Nanobody substitutions against plasmid replication protein RepB

The target is plasmid replication protein RepB from Gammaproteobacteria.

Target sequence: MSGVVFHQVKEGEFRRLAETRTMTKLIAQESKLHPNKFHLVGIDSGKGIAYAIRHGRTSDLRVWRLDILVNQVRDMGFENIEVQLINKTHA

Starting nanobody, numbered sequentially rather than by an antibody scheme: QLQLVESGGGLVQAGGSMRLSCAASYNIFLYTVGWHRQAPGKQRELVAKIFAENQDKADSVKGRFTISRDNTKNTVYLQMNSLKVEDTAVYYCAATHILTHESYWGQGTQVTVSS

Computed backbone of the complex, before any changes:
């Protein structure tokens, strides 16, 4: 069946993928573990591959406040970002 | 806890069509969602999965089954055409979050294809 659909990359590689438009959609996903902070996720819609930024050498994904994240998205040349909030209907 | 509820199963004649629905209790955009099936006495097998706009399907169902999603309804569909008796199984919806790898399963819906 399918290959790997999710890659953790360093920030520099993420920026390169965004700037070359290999990723065509950016998503700020609210973190479940870090209130009021967000992961940055990039989607290659054609290949069905997602990328997120890892923290240093670990498998931990970076989080940012949304205002900081928006500036980074703008620096990568994107005019839009989709924000995905945590659904708390059952919490 | 993300909850998944399957519906749309039932009895259908061979050659017929049926659509299954998998309704999620909240946003599933960053989940890989798959349909699995388990026939009596057999192991559960992946039938089709979808992430973003891309889908993959098992070879046995290529050309006959289509997986799709409606993000506004948080629902994933399995359209089953040209059904065969061999497609008889309990069909399960499963979702795995791409960041956390947490997986959630529905309770299943029975599909029975009669000859």
């Amino acid at each position: 069946m399918s290959g790997v659909v999710f890659h953790q990359v360093k920030e520099g590689e993420f920026r390169r993928l965004a700037e070359t438009r290999t990723m065509t959609k950016l998503i700020a996903q609210e973190s479940k573990l870090h209130p009021n902070k967000f992961h940055l996720v990039g989607i290659d819609s054609g290949k069905g591959i997602a990328y997120a930024i890892r923290h240093g050498r670990t498998s931990d994904l970076r989080v940012w406040r949304l205002d900081i994240l928006v500036n980074q998205v703008r620096d990568m040349g994107f005019e839009n970002i989709e924000v995905q909030l945590i659904n708390k209907t059952h919490a | 806890q993300l909850q998944l509820v399957e519906s749309g199963g039932g009895l259908v004649q061979a050659g017929g069509s049926m659509r299954l629905s998998c309704a999620a209790s909240y946003n599933i955009f960053l989940y890989t969602v798959g349909w699995h099936r388990q026939a009596p006495g057999k192991q559960r097998e992946l039938v089709a999965k979808i992430f973003a706009e891309n889908q993959d399907k098992a070879d046995s169902v290529k050309g006959r089954f289509t997986i799709s999603r409606d993000n506004t309804k948080n629902t994933v569909y399995l359209q089953m055409n040209s059904l065969k008796v061999e497609d008889t199984a309990v069909y399960y919806c499963a979702a795995t979050h791409i960041l956390t790898h947490e997986s959630y399963w529905g309770q299943g819906t029975q599909v029975t294809v009669s000859s």

All structures and binding changes here are computed predictions, not laboratory measurements.

1. Does K49→S, in the binder's CDR2, help or harm predicted binding? It harms it. The lysine rests against target M1, whereas the serine design cannot be placed reliably on the target. Serine may be too short to reach the target's N-terminus. The starting nanobody remains the incumbent, the best design so far and the basis for the next.

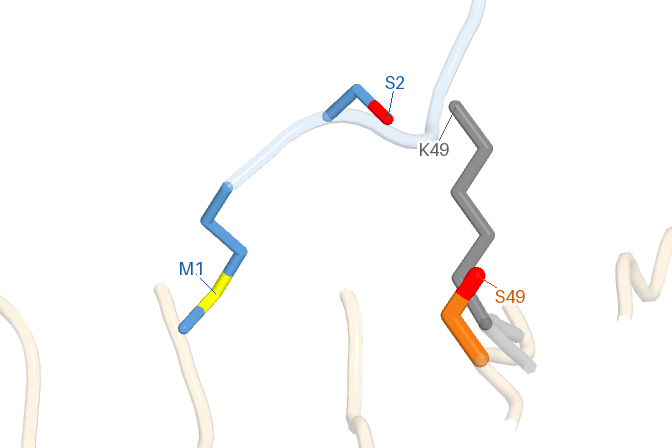
Binder K49→S beside target M1 and S2, with the old side chain gray, the new one orange and target residues blue. Dashes in these pictures mark polar contacts in a single prediction; some don't hold up in repeat predictions, and the text doesn't count them.

2. Is predicted binding enhanced by L99→Y in CDR3? Yes, it is enhanced. Leucine lies against target F6, Q29, H39, V41 and L61. Tyrosine keeps F6, V41 and L61 and hydrogen-bonds to H39, which may suit a greasy patch with a polar edge. Elsewhere, binder Y26, F29 and F51 gain target Q84, E82 and V4 respectively, while binder I98 leaves target F6. Y99 is carried forward.

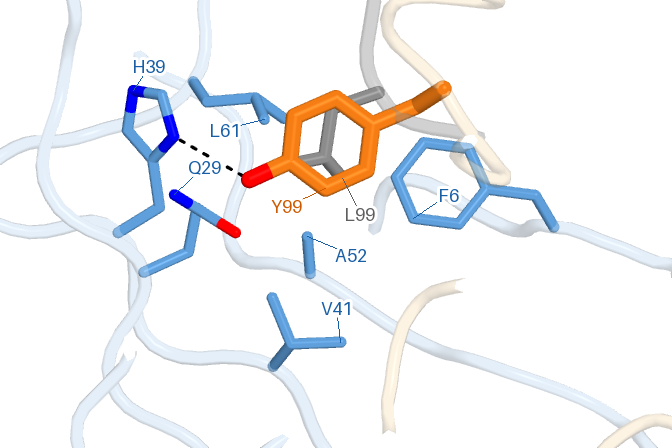
Binder L99→Y among target F6, Q29, H39, V41, A52 and L61.

3. Would K49→Y strengthen the binder's grip? No, the modelled grip is far weaker. In the incumbent, the lysine hydrogen-bonds to the backbone of target S2. With tyrosine, no dependable complex emerges, perhaps because a rigid ring cannot fit where the flexible lysine does. K49 stays.

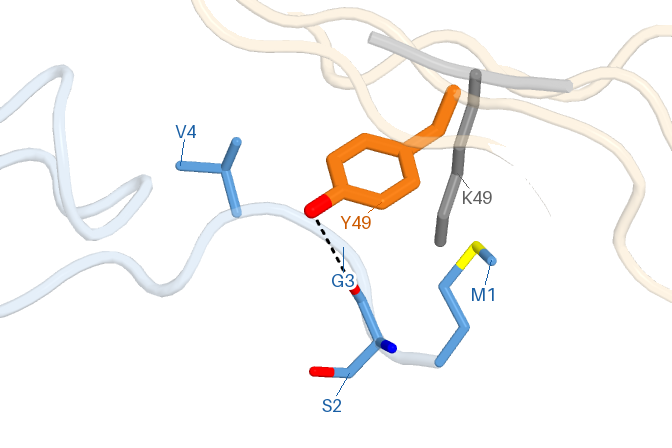
Binder K49→Y near target M1, S2, G3 and V4.

4. Does D56→N in CDR2 undermine what the incumbent does well? No, it keeps pace in predicted binding. Aspartate only grazes target M1, and asparagine settles against it. Binder I98 trades target V4 for F6, and binder Y26 loses target Q84. The negative charge seems dispensable, but without a clear gain D56 is retained.

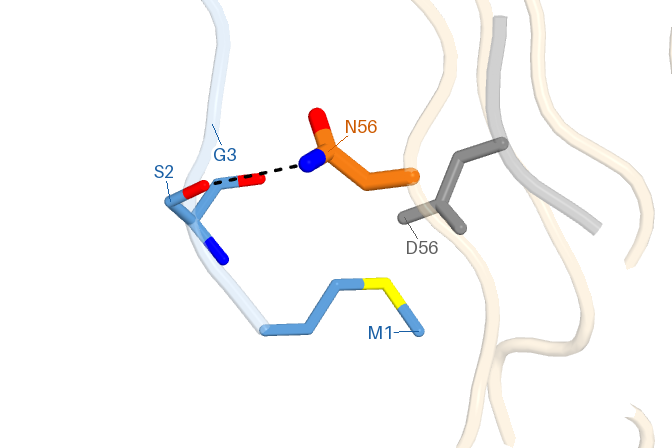
Binder D56→N near target M1, S2 and G3.

5. Is K49→E a help or a harm to binding? A harm, by prediction. Glutamate touches target M1 but loses lysine's hydrogen bond to the target S2 backbone. A carboxylate cannot donate a hydrogen bond as lysine does, which may explain the drop. The incumbent stands.

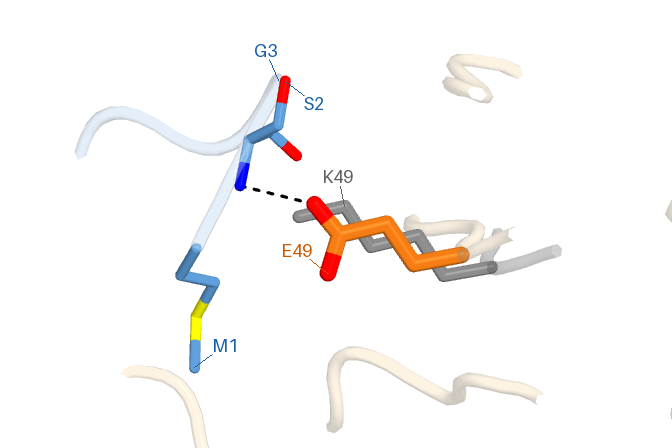
Binder K49→E beside target M1, S2 and G3.

6. Is binding enhanced by L30→Y in CDR1? No, predicted binding is greatly diminished. Leucine sits on the target's strands at I27, Q29 and V41, while the tyrosine design finds no convincing placement. The larger, more polar side chain may crowd this surface. L30 is kept.

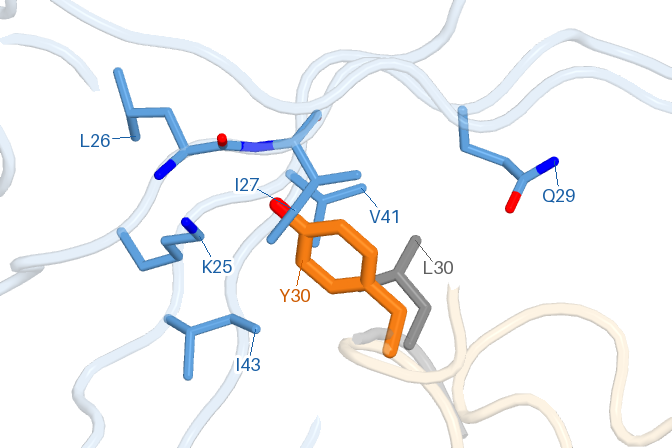
Binder L30→Y, overlaid on the earlier design's pose, with target K25, L26, I27, Q29, V41 and I43.

7. Would L30→Y, A52→F, I98→P and Y99→L together tighten the grip? No, they are predicted to loosen it severely. In the incumbent, L30 meets target I27, Q29 and V41, A52 meets target S45, I98 meets target V4, and Y99 occupies the patch around target F6 and H39. The new arrangement is too uncertain to read. L30→Y, damaging alone, could suffice to explain this, and none of the set is kept.

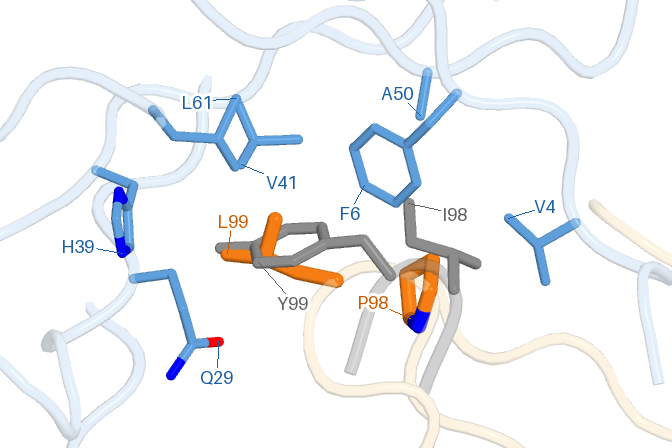
Binder Y99→L and I98→P with target V4, F6, Q29, H39, V41, A50 and L61.

8. Do F29→E, L30→Y, K57→Y and H97→Q undermine the incumbent? Yes, computed binding falls sharply. Beforehand, binder F29 lies against target K25, I27 and E82, binder H97 hydrogen-bonds to target Q29, and binder K57 has no lasting contact. Afterward, there is no trustworthy complex to inspect. With L30→Y again present, the other substitutions cannot be judged individually. The incumbent is unchanged.

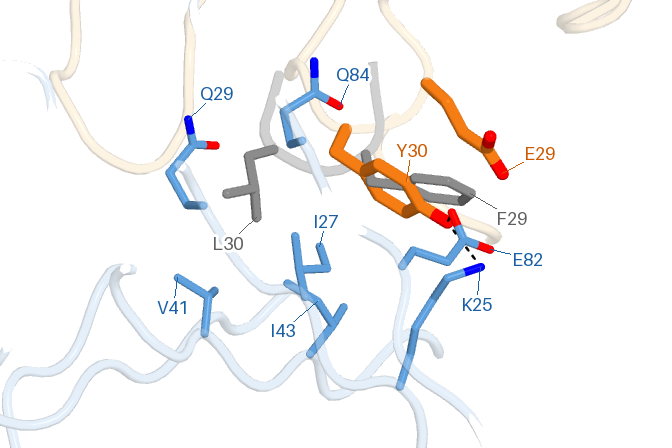
Binder L30→Y and F29→E with target K25, I27, Q29, V41, I43, E82 and Q84.

9. Does F29→E alone help or harm? It helps predicted binding. Glutamate keeps phenylalanine's contact with target I27 and adds a salt bridge to target K25 and a hydrogen bond to target Q84. These apparently outweigh the nearby negative charge of target E82, although contacts also shift elsewhere. E29 joins the incumbent, showing that a poor combination can conceal a useful substitution.

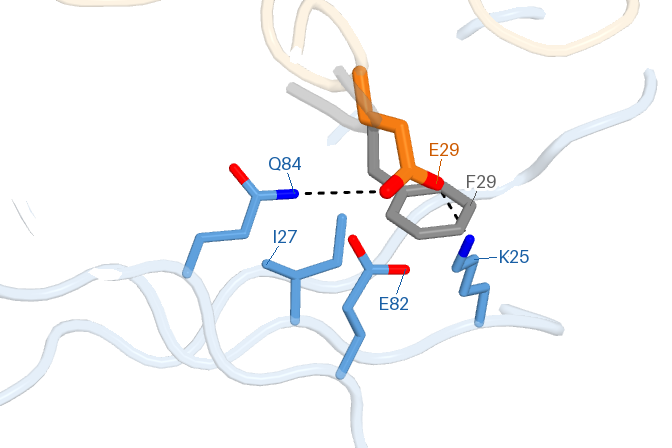
Binder F29→E beside target K25, I27, E82 and Q84.

10. Is binding now enhanced by Y99→L? No, it is predicted to diminish. Both side chains touch target F6 and L61, but leucine exchanges target H39 for Q29 and V41. Among other shifts, binder E29 loses its hydrogen bond to target Q84 and binder I98 leaves target F6, so the cost may be spread across the interface. Y99 stays.

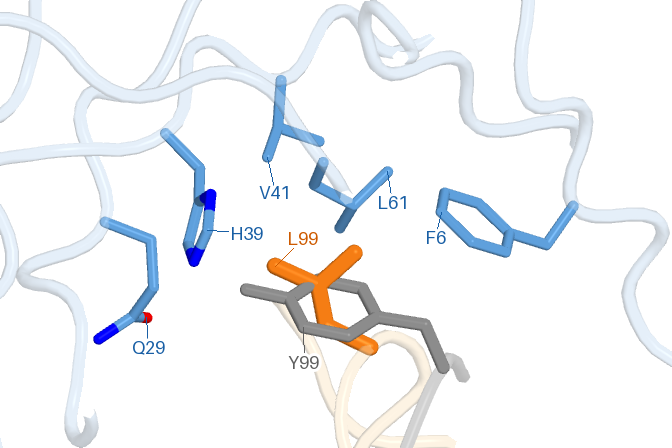
Binder Y99→L among target F6, Q29, H39, V41 and L61.

11. Would N54→G in CDR2 strengthen the hold on RepB? No, the expected hold is much weaker. Asparagine hydrogen-bonds to the backbone of target G46 and leans on target K47 and G48. The glycine design has no well-defined position on the target. Removing the side chain plausibly costs an anchor and loosens the loop in this setting. The incumbent holds.

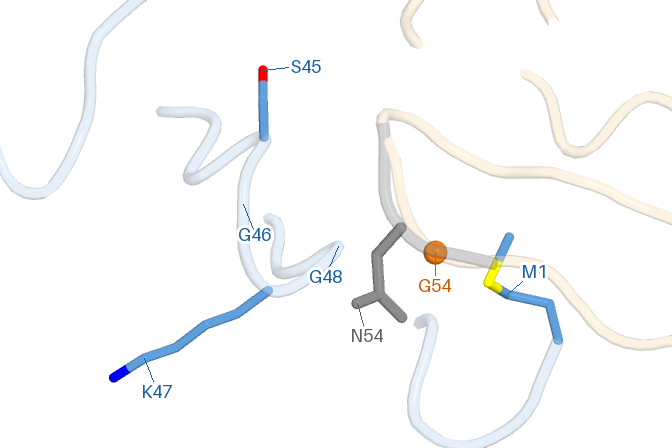
Binder N54→G near target M1, S45, G46, K47 and G48.

12. Do N27→D, E29→D, L30→F and K49→Q erode the incumbent's strengths? Yes, predicted binding is far worse. The original residues all make contact: N27 with target Q84, E29 with target K25, I27 and Q84, L30 with target I27, Q29 and V41, and K49 with target M1. The new design cannot be placed with confidence, so the contacts single out no culprit. The set is dropped.

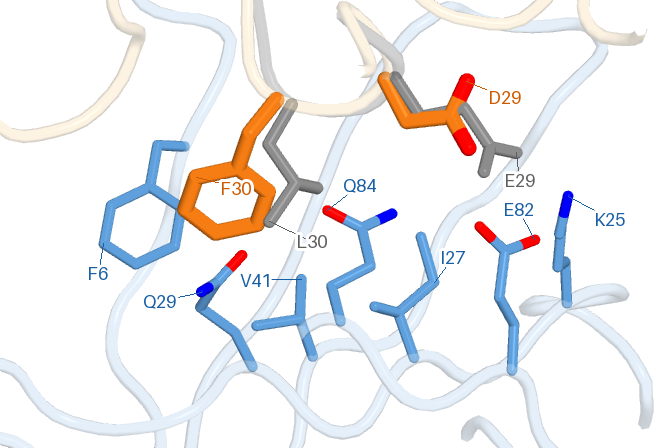
Binder L30→F and E29→D, overlaid on the earlier design's pose, with target F6, K25, I27, Q29, V41, E82 and Q84.

13. Do T32→L, A52→F, N54→G and Y99→L together help or harm? They help predicted binding. Binder F52 adds target I43 to alanine's contact with S45, and binder E53 gains target G46. Binder L99 adds target Q29 and V41 to tyrosine's partners. Binder L32, like threonine, hardly reaches the target, and G54 only skims target S45 through G48, without asparagine's hydrogen bond. N54→G and Y99→L each hurt alone, so context matters. Perhaps glycine lets the loop accommodate the new ring, but no substitution can be credited separately. All four are carried forward.

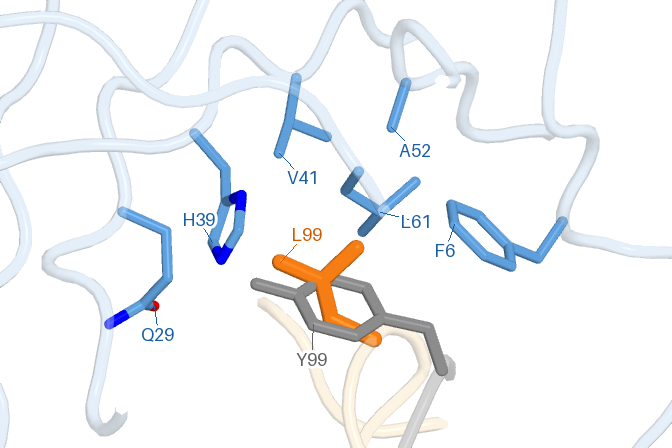
Binder Y99→L with target F6, Q29, H39, V41, A52 and L61.

14. Is binding enhanced by G34→S in CDR1? No, the prediction is essentially unaltered. Neither glycine nor serine keeps up a contact with the target, which is consistent with a small change passing unnoticed. G34 is retained.

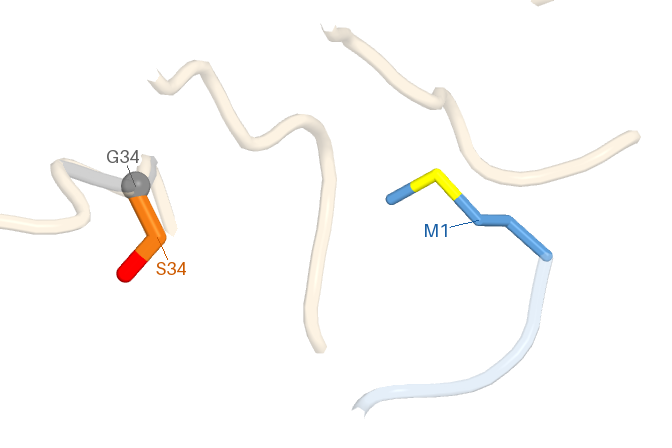
Binder G34→S with target M1.

15. Would L30→T give a firmer grip? No, it weakens the modelled grip. Leucine spans target I27 and Q29, whereas threonine reaches only I27, probably because it is shorter. New contacts from binder L46 to target M1 and binder F52 to target K25 do not make up the difference. L30 stays.

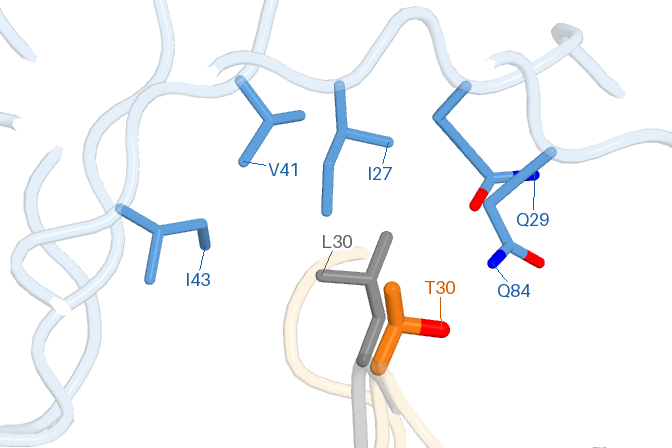
Binder L30→T near target I27, Q29, V41, I43 and Q84.

16. Does F52→V undermine the incumbent? Yes, the predicted loss is large. Phenylalanine covers target I43 and S45, while valine touches target G48 instead. Among wider rearrangements, binder Y26 leaves target N87 and binder E29 loses its hydrogen bond to target Q84. The ring seems to help seat this version of the binder, and it is kept.

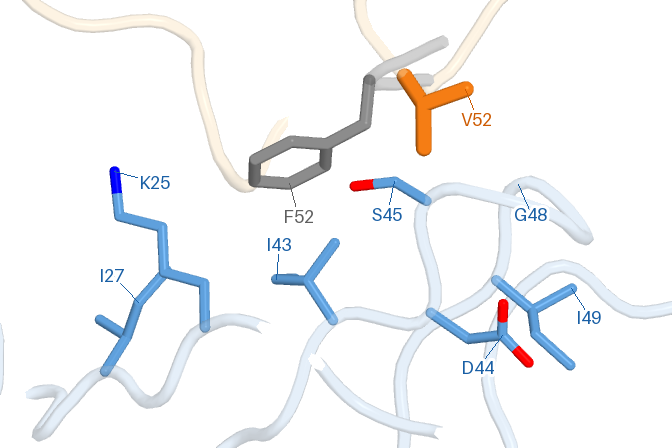
Binder F52→V with target K25, I27, I43, D44, S45, G48 and I49.

17. Does G54→D help or harm binding? It is expected to harm it. Glycine lightly brushes target S45 through G48, and aspartate rests on target K47 without an evident salt bridge. The contacts do not explain the loss, though reduced backbone freedom is a possibility. G54 remains.

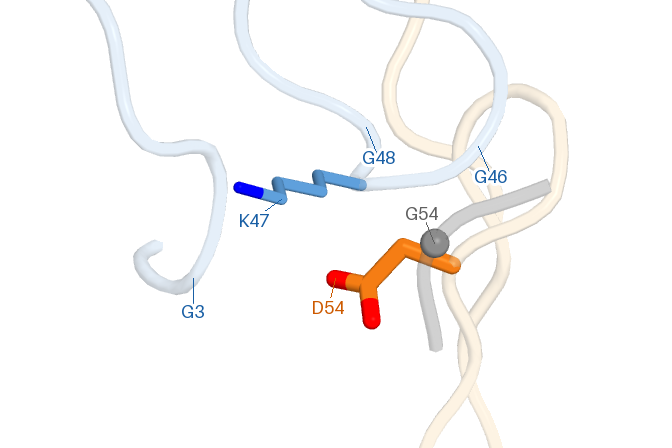
Binder G54→D near target G3, G46, K47 and G48.

18. Is binding enhanced by I98→F in CDR3? No, computed binding is sharply diminished. Isoleucine touches target F6, and phenylalanine also reaches target V4, V41 and A50. However, binder L30 and L99 both lose target Q29, and binder Y26 moves from target N87 to H90. The ring may gain its contacts by pushing the rest of the binder out of position. I98 stays.

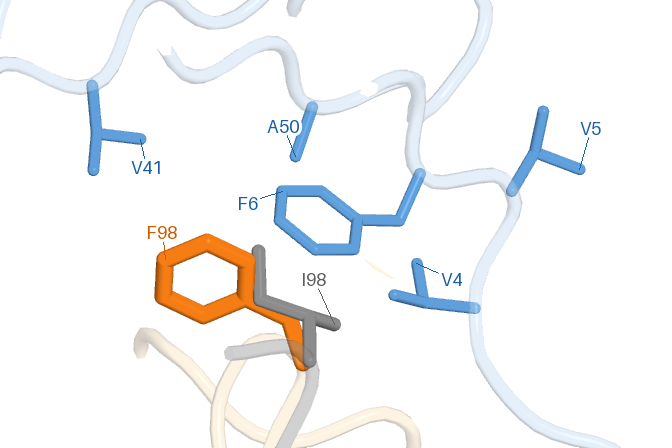
Binder I98→F among target V4, V5, F6, V41 and A50.

The best overall is design 13, with a confidently modelled interface and far better predicted binding than the start. It differs from the start by F29→E, T32→L, A52→F and N54→G, position 99 having returned to leucine.

Final sequence: QLQLVESGGGLVQAGGSMRLSCAASYNIELYLVGWHRQAPGKQRELVAKIFFEGQDKADSVKGRFTISRDNTKNTVYLQMNSLKVEDTAVYYCAATHILTHESYWGQGTQVTVSS

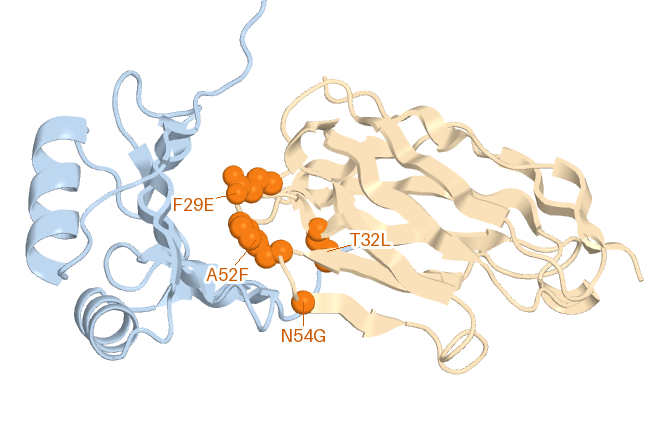
The final complex, with the target pale blue, the binder pale orange and side chains that differ from the start as orange spheres.

The predictions favor a binder that lays hydrophobic side chains across RepB's strands and pairs charges with its lysines. In CDR1, that means glutamate at 29 for target K25 and Q84, and leucine at 30 for target I27 and Q29. In CDR2, F51 covers target I43, G48 and A50, while an aromatic ring at 52 covers target I43 and S45. Glycine at 54 is favored only in the combination that includes F52. In CDR3, I98 meets target F6, and position 99 needs a sizeable hydrophobic group for the patch around target F6, H39, V41 and L61. Tyrosine wins the direct comparisons there, although the best design carries leucine.

Further modelled contacts, untested by substitution, join binder Y26 to target N87, the binder E53 backbone to that of target S45, and binder E102 to target K32 through a salt bridge.

On the binder, the predictions disfavor serine, tyrosine or glutamate in place of K49, tyrosine or threonine at 30, valine at 52, aspartate at 54 and phenylalanine at 98. They favor side chains that fit their own site while leaving the surrounding contacts intact.